Mutating a minibinder against a Microbacterium AbiEi domain protein

The starting design was a 90-residue minibinder that laid two helices against its target, an AbiEi antitoxin C-terminal domain-containing protein from Microbacterium. Every structure and binding effect described here was computed rather than measured.

Target sequence: MHPSLLYLPGAPLSLPELTAARIDGLLIEVGDGYMPPDIPEGPAARLASLAPILSPGYAASGPTAAWVHGVGDGPPRCHHLQRVAQRRARVRPIRDVVLHDRQLEAGDIEVVSGVPVTTRVRTLVDLIVTAGDDPESALWMRRLAAASPELVEKVRVIIQERTRMPGKRAALARIAELADYEDVTRYTS

Starting design: MSRRRLSPEARRAWRRFIIVTLLRVSLPNAEFMPEDEEGIEFMQEAVKSYLEEFSPEEVLSGLEEVYEEASPRGKKIVKVAIEDVRRLMQ

This is the structural model for those sequences.
């Protein structure tokens, strides 16, 4: 039984009952939860489905943040959280949840539906950095860039101006690839 | 097979369930802040975000529910948010 399941008010359902209701069209899946199809219209439903993995002092990041920002139809295979607080929080390992402790800058975190989330700009930076080692990050990098093409130049400027950034050369190459993909899509169809 | 529509009452109950779930995430984040004023500001930002998707009445209902279960520090934070939302409803 998934502890994070969203279900009909006042009637908790077993996983087989939730599956049957989904097949019958009474519920849809949102992340690891279920809800009626005529309820969720914004990031609140996606964030509510994440409640069991969220902890004080952590923000949604990477593919998870992109999904919260409305990118993609379904959640990533692994969820990603980024430490935002100086105070130590006890976080138990959860299968398919990755914790990050990267350095943050002012303006990297915003609050969405009461949950800390990396901004679209910072999310794309993080995805570009990890795309070389993680195919899922590469997929979400492309999805976010396609959904918000204006971010690509912003991120290029940010990364260009950084000094002593490990992997900067590879990151700039990925940004150039994103820009070339966008140009081809615009002019070849 | 035809899709069933929720009654207005059931739809309101589901929306309340979502906002209460989110408040149960956001209030611990507000309480995690070092100073009371920072926790209050965190919750005020949360309320602005909720109002993008929920009515003031829905947000107020959720805040009142979590107020009853909150710690003394949590109650202090939630009380300010309740007053803010009530002011919008006047």
């Amino acid at each position: 039984m998934h502890p994070s399941l969203l279900y009909l008010p006042g009637a908790p359902l077993s996983l087989p009952e939730l599956t049957a209701a989904r097949i019958d069209g009474l519920l849809i899946e949102v992340g690891d939860g279920y809800m009626p199809p005529d309820i969720p219209e914004g990031p609140a439903a996606r964030l509510a489905s994440l409640a069991p993995i969220l902890s004080p002092g952590y923000a949604a990041s990477g593919p998870t943040a992109a999904w919260v920002h409305g990118v993609g139809d379904g959640p990533p295979r692994c969820h990603h959280l980024q430490r935002v607080a100086q105070r130590r929080a006890r976080v138990r390992p959860i299968r398919d949840v990755v914790l990050h402790d990267r350095q943050l800058e002012a303006g990297d975190i915003e609050v969405v539906s009461g949950v800390p989330v990396t901004t679209r700009v910072r999310t794309l930076v993080d995805l570009i950095v990890t795309a070389g080692d993680d195919p899922e990050s590469a997929l979400w990098m492309r999805r976010l860039a396609a959904a918000s093409p204006e971010l690509v130049e912003k991120v290029r400027v940010i990364i260009q101006e950084r000094t002593r950034m490990p992997g900067k050369r590879a990151a700039l190459a990925r940004i150039a690839e994103l820009a070339d993909y966008e140009d081809v899509t615009r002019y070849t169809s | 097979m035809s899709r069933r529509r929720l009654s207005p009452e059931a739809r309101r109950a589901w929306r309340r369930f979502i906002i209460v779930t989110l408040l149960r995430v956001s209030l611990p984040n507000a309480e995690f802040m070092p100073e009371d004023e920072e926790g209050i500001e965190f919750m005020q930002e949360a309320v602005k975000s909720y109002l993008e998707e929920f009515s003031p009445e829905e947000v107020l209902s959720g805040l009142e529910e979590v107020y009853e279960e909150a710690s003394p520090r949590g109650k202090k934070i939630v009380k300010v948010a309740i007053e803010d939302v009530r002011r919008l409803m006047q």

The binder's first helix made most of the contacts. Its Trp14 sat among hydrophobic target residues including Met35, Pro36 and Ile39, while its Ile18, Thr21, Leu22 and Val25 followed the target helix bearing Ala44, Leu47, Ala48 and Ala51. Further along, binder Asn29 and Phe32 met the target loop around Gly57. The second helix ran past the target's Ser113–Gly114 loop and reached Gly42 and Ala44.

1. The first step was A46V+S49A, in the second helix. Binder Ala46 had grazed target Gly114, and Ser49 had hydrogen-bonded to the backbone of target Ser113. The variant ranked lower, so the start remained the working design. Val46 added no contact, and Ala49 had no consistent partner. Removing the serine hydroxyl probably contributed, even though binder Ser26 picked up a bond to the Ser113 backbone.

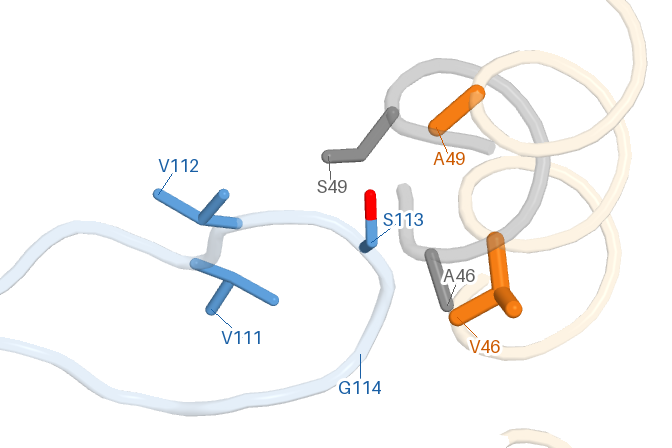
S49A+A46V beside target Val111 to Gly114, with old side chains in gray, new ones in orange and target residues in blue. Throughout, dashed lines are the polar contacts of just the one model drawn; the discussion ignores those that don't recur across predictions.

2. N29H+A46K replaced the asparagine bonded to the backbone of target Gly57 and the alanine beside target Gly114. The modelled interface deteriorated sharply, and the pair was dropped. The binder could not be placed reliably, leaving no new contacts to interpret. A long, charged lysine may be hard to fit against the loop, but the histidine could also have been responsible.

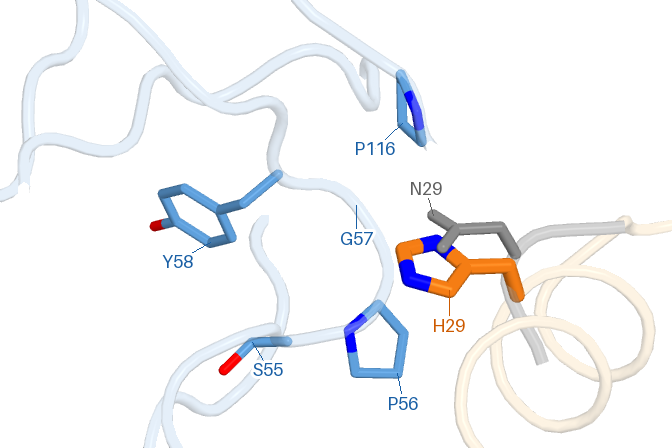
N29H near target Ser55 to Tyr58 and Pro116.

3. A46Y+F54M changed the same alanine along with binder Phe54, a loop residue resting on target Ala44. This variant ranked far lower and was set aside. Its position on the target was again uncertain, so crowding of the Gly114 loop by the tyrosine ring is only a guess.

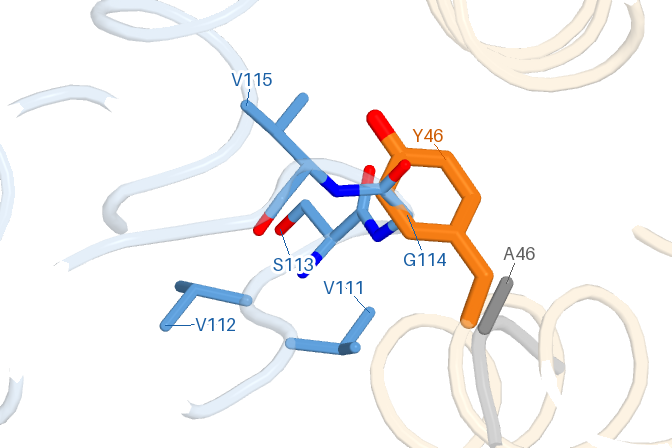
A46Y near target Val111 to Val115, with the variant laid onto the earlier design's pose.

4. In L22M+A46G, the leucine had lain against target Ala44, Leu47 and Ala48, and the alanine next to Gly114. The result ranked lower and was not kept. Met22 lost Ala44, while Gly46 only brushed target Val111 and Gly114. Binder Glu45 and Ser49 gained contacts nearby, but a more flexible side chain at 22 and a helix-destabilizing glycine may have outweighed them.

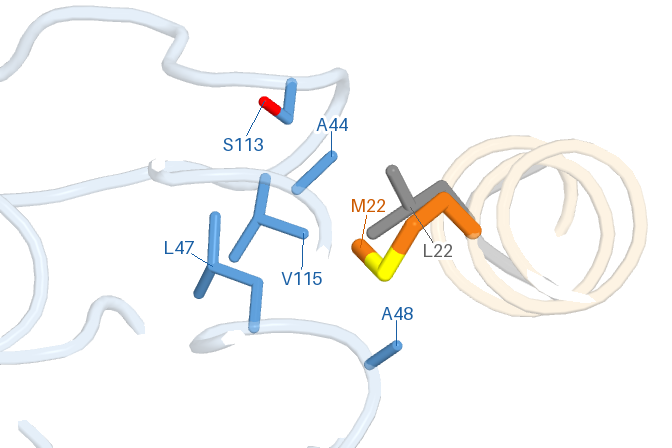
L22M among target Ala44, Leu47, Ala48, Ser113 and Val115.

5. A46N+E53L altered that alanine together with binder Glu53, which had touched target Gly42 and Ala44 and hydrogen-bonded to their backbones. The modelled interface deteriorated greatly, leaving the working design unchanged. Asn46 sat against target Gly114, but Leu53 lost both bonds and only skimmed target Ser113. A carboxylate suits the exposed backbone amides at the start of a helix, so leucine probably removed a useful cap on the target helix.

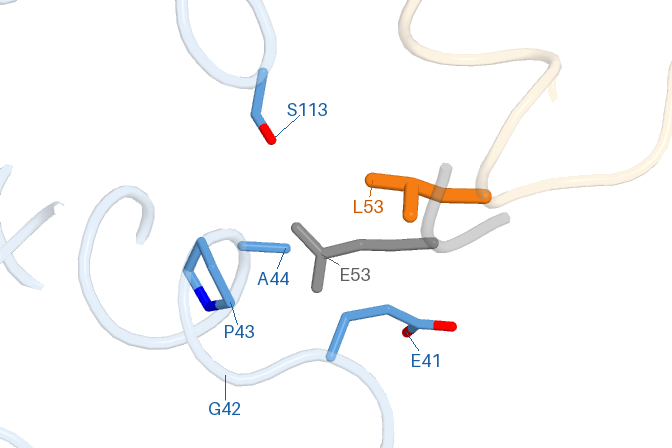
E53L beside target Glu41 to Ala44 and Ser113.

6. F17Y+N29Y put two tyrosines into the first helix, where Phe17 had leaned on target Leu6 and Asn29 had bonded to target Gly57. The variant ranked higher and became the working design. Tyr29 hydrogen-bonded to the backbones of target Ser55 and Tyr58 and lay against Ser55, Pro56 and Pro116, whereas Tyr17 only grazed target Leu6 and Tyr7. Binder Ser26 and Ser49 also gained bonds to the target's Gly114 backbone. Tyr29 looks the likelier contributor, since an aromatic ring sits well against prolines while its hydroxyl reaches backbone, but neither mutation was tested alone.

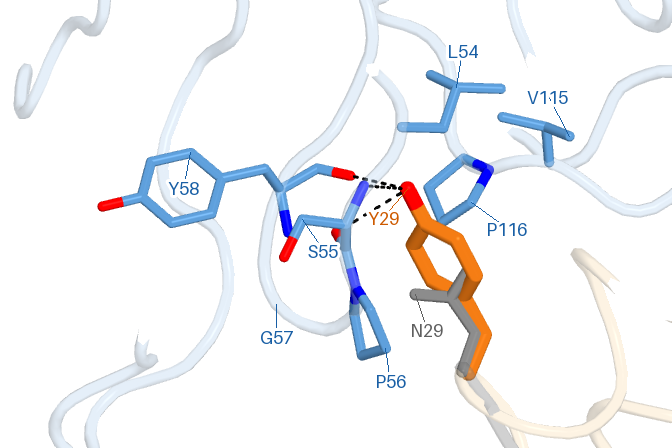
N29Y among target Leu54 to Tyr58, Val115 and Pro116.

7. R11T+E53M exchanged two charged binder residues. In the working design, Arg11 formed a salt bridge with target Asp38, and Glu53 touched target Gly42 and hydrogen-bonded to Ser113 and the Ala44 backbone. The pair ranked lower and was discarded. Thr11 scarcely reached Asp38, and Met53 kept only nonpolar contact with Ala44. Lost polar interactions are the likely cause, in line with step 5.

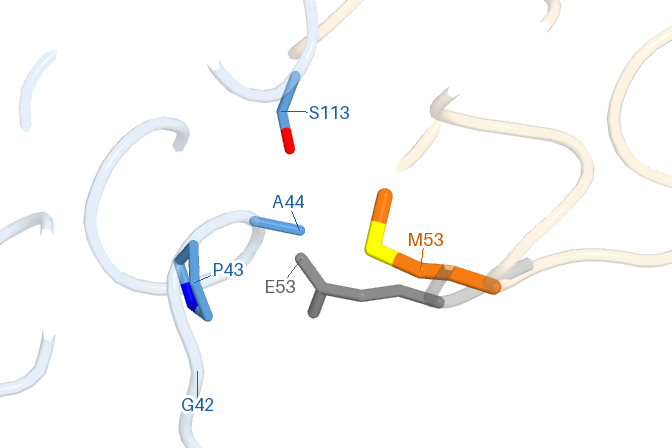
E53M near target Gly42, Pro43, Ala44 and Ser113.

8. Y17F+L22Q restored phenylalanine where Tyr17 had brushed target Leu6 and Tyr7, and replaced the leucine facing target Ala44, Leu47 and Ala48. The modelled interface deteriorated, so Tyr17 and Leu22 stayed. Phe17 settled on Leu6 again, while Gln22 gave up Ala44 and bonded to the backbones of target Ala48 and Ser113. Those bonds may not have repaid the cost of burying an amide against a hydrophobic surface.

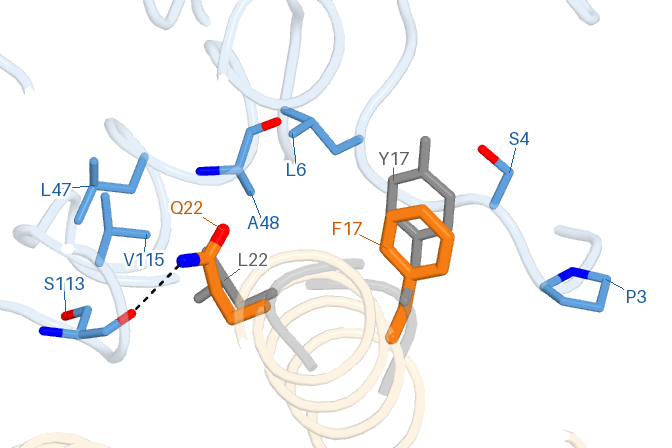
L22Q+Y17F with target residues including Leu6, Leu47, Ala48 and Ser113.

9. L22W+A46Y placed aromatic rings where Leu22 met the target helix and where Ala46 lightly touched target Val111 and Gly114. It ranked far lower and was dropped. Trp22 reached additional target residues, Leu54 and Val115, and bonded to the Ala44 backbone, while Tyr46 leaned on Val111 and Gly114. However, binder Ile18 and Thr21 each lost a contact, and Ser26 lost its bond to Gly114. The rings seem to have made their own contacts at their neighbours' expense.

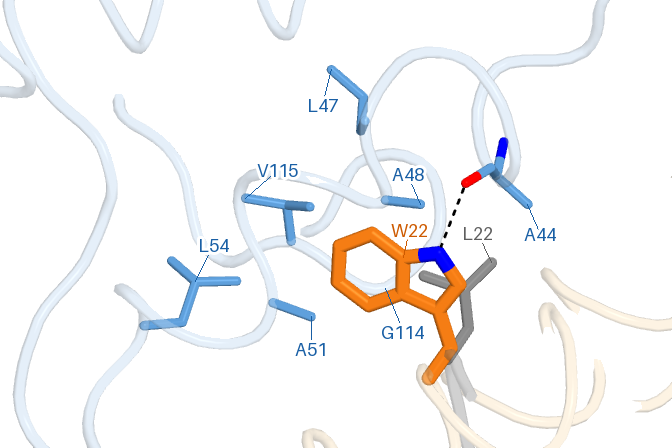
L22W among target residues including Ala44, Leu47, Ala48, Leu54 and Val115.

10. R4S+L22F changed a loop arginine lying against target Leu26, along with the same leucine. The modelled interface deteriorated severely, and neither mutation was kept. Ser4 still met Leu26, but Phe22 lost target Leu47, and binder Ser26 and Ser49 lost their bonds to the backbones of target Gly114 and Ser113, respectively. As in step 9, a ring at 22 may have disturbed the seating of the adjacent target loop.

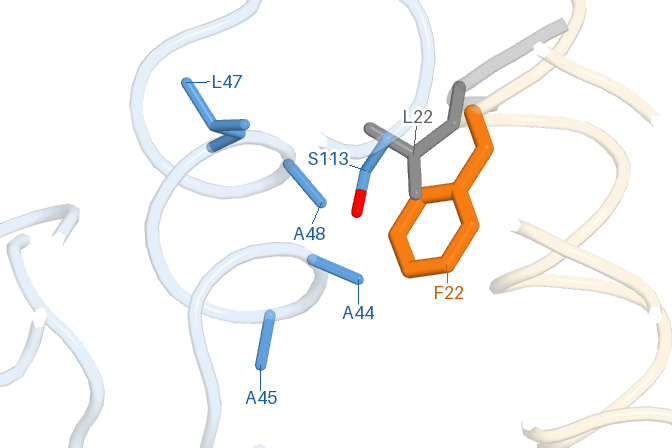
L22F beside target Ala44, Ala45, Leu47, Ala48 and Ser113.

11. R3Y+Y29S replaced an arginine that had no stable partner in the working design and the tyrosine bonded to target Ser55 and Tyr58. The variant ranked lower and was not carried forward. Tyr3 found target Gly25 and Pro37, but Ser29 retained only a faint contact with target Pro56. Serine was presumably too short to put its hydroxyl where tyrosine had, and it offered the prolines no ring.

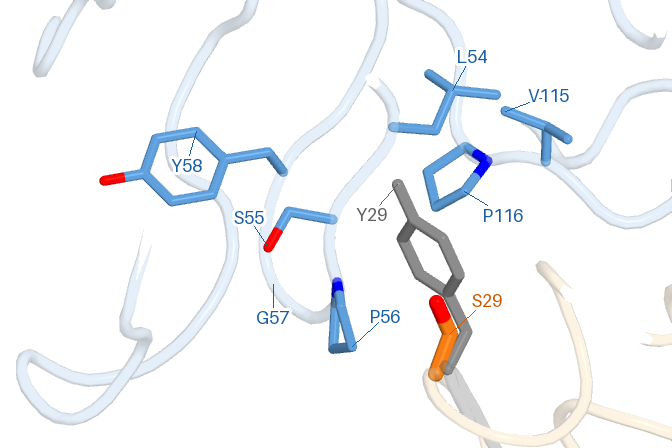
Y29S near target Leu54 to Tyr58, Val115 and Pro116.

12. W14R+I18G altered successive turns of the first helix, where Trp14 contacted target Leu8, Met35, Pro36 and Ile39, and Ile18 contacted Met35 and Ala44. The modelled interface deteriorated, and the working design stood. Arg14 lay against target Pro36 and Asp38, and Gly18 hardly reached Ile39. The binder shifted, with its Leu22, Val25 and Ser26 each losing a contact, which suggests that the two hydrophobic side chains had helped hold the helix in place.

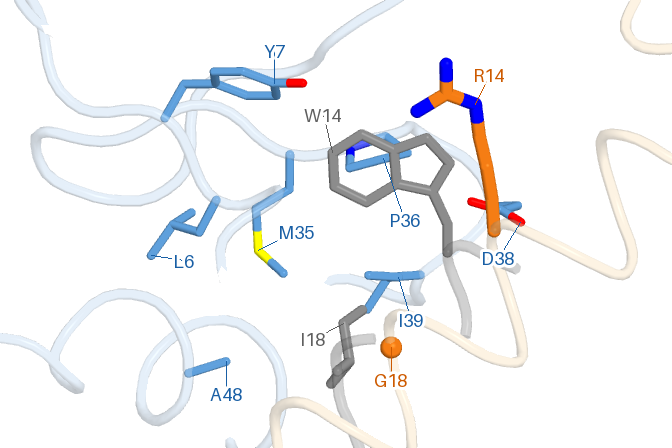
W14R+I18G with target residues including Met35, Pro36, Asp38 and Ile39.

13. L6Y+Y29R changed a loop leucine resting on target Pro36 and the tyrosine lying against target Ser55, Pro56 and Pro116. This pair ranked far lower and was discarded. Tyr6 kept Pro36 and bonded through its backbone to target Asp38. Arg29 preserved the bonds to Ser55 and Tyr58 and both proline contacts, though it fitted less closely against Ser55. The contacts do not explain so large a fall.

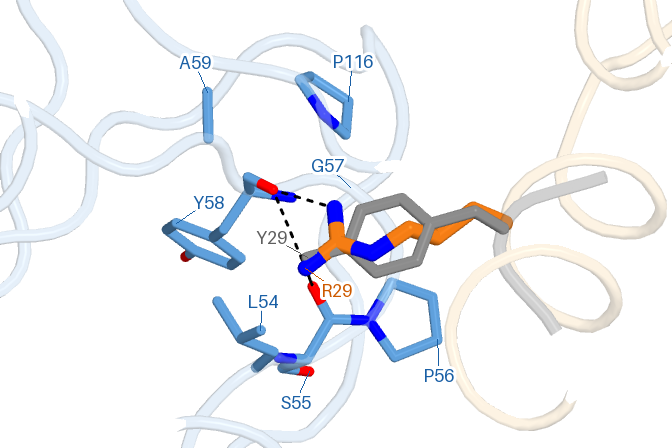
Y29R among target Leu54 to Ala59 and Pro116.

14. A10G+Y50L replaced an alanine with no regular target contact and a second-helix tyrosine lying over target Ser113 and Gly114. The modelled interface improved, and both mutations entered the working design. Gly10 just brushed target Leu5, while Leu50 kept only Ser113. Leucine may suit the helix or the space beside the loop better, but the contacts offer no clear reason for the gain.

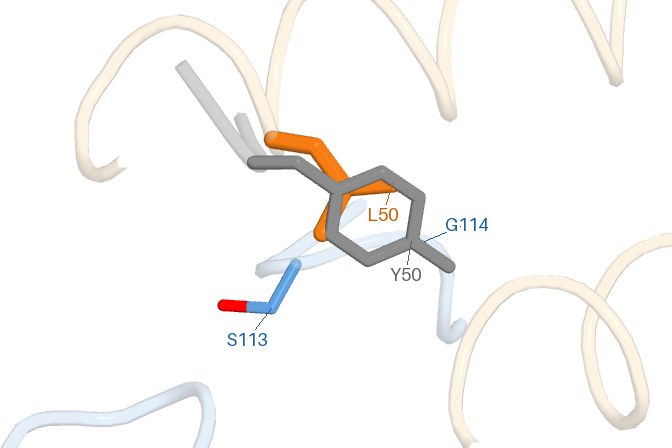
Y50L beside target Ser113 and Gly114.

15. W14R+D36L changed the tryptophan, now against target Leu5, Met35, Ile39 and Ala45, and a second-helix aspartate with no consistent target partner. The variant ranked lower and was set aside. Arg14 only grazed target Pro40, and Leu36 found no partner either. Binder Leu6 lost target Pro36, and both Leu6 and Arg11 lost hydrogen bonds to target Asp38. Together with step 12, this points to the indole as a hydrophobic anchor, although W14R was never tested alone.

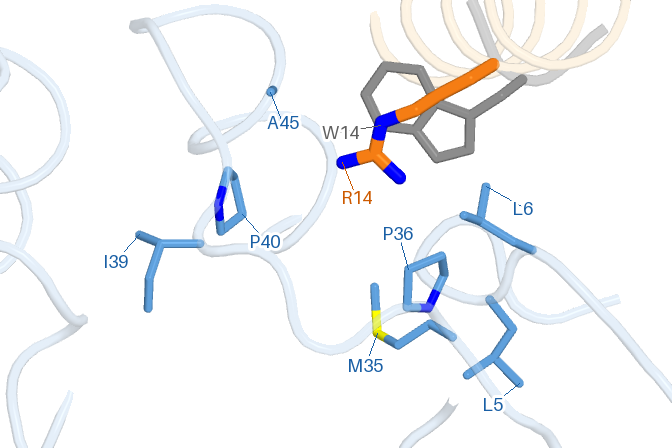
W14R among target residues including Leu5, Met35, Ile39, Pro40 and Ala45.

The best design overall came from step 14 and carried A10G+F17Y+N29Y+Y50L. It ranked far higher than the start, and its interface was predicted with confidence.

Final design: MSRRRLSPEGRRAWRRYIIVTLLRVSLPYAEFMPEDEEGIEFMQEAVKSLLEEFSPEEVLSGLEEVYEEASPRGKKIVKVAIEDVRRLMQ

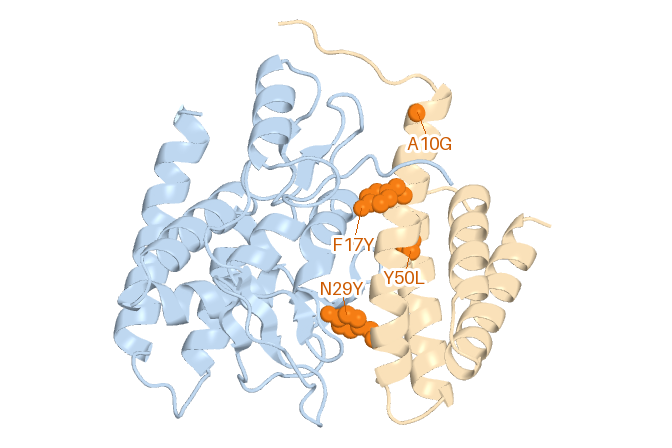
The whole final complex, with the target in pale blue, the binder in pale orange and side chains that differ from the start as orange spheres.

Because the mutations came in pairs, preferences at single positions remain inferences. The predictions favor a hydrophobic face on the binder's first helix, with Trp14 against target Met35 and Ile39, and aliphatic Ile18, Leu22 and Val25 along the alanine-rich target helix. At binder position 29 they favor tyrosine, which combines ring contact with target Pro56 and Pro116 and hydrogen bonds to the Ser55 and Tyr58 backbones. Binder Tyr17 met target Ser4 and Leu6 in the final model, and Phe32, never varied, covered the loops around target Pro56 and Arg87.

Around that face, the predictions favor keeping the binder's polar partners: Arg11 for target Asp38, Glu53 for the start of the target helix, and Ser26 and Ser49 for the backbone of the Ser113–Gly114 loop, with Ala46 and Leu50 alongside. They argue against arginine at 14, glycine at 18, serine or arginine at 29, and nonpolar residues at 53. Every variant that replaced Leu22 or Ala46 also ranked lower, and far lower whenever either received an aromatic ring.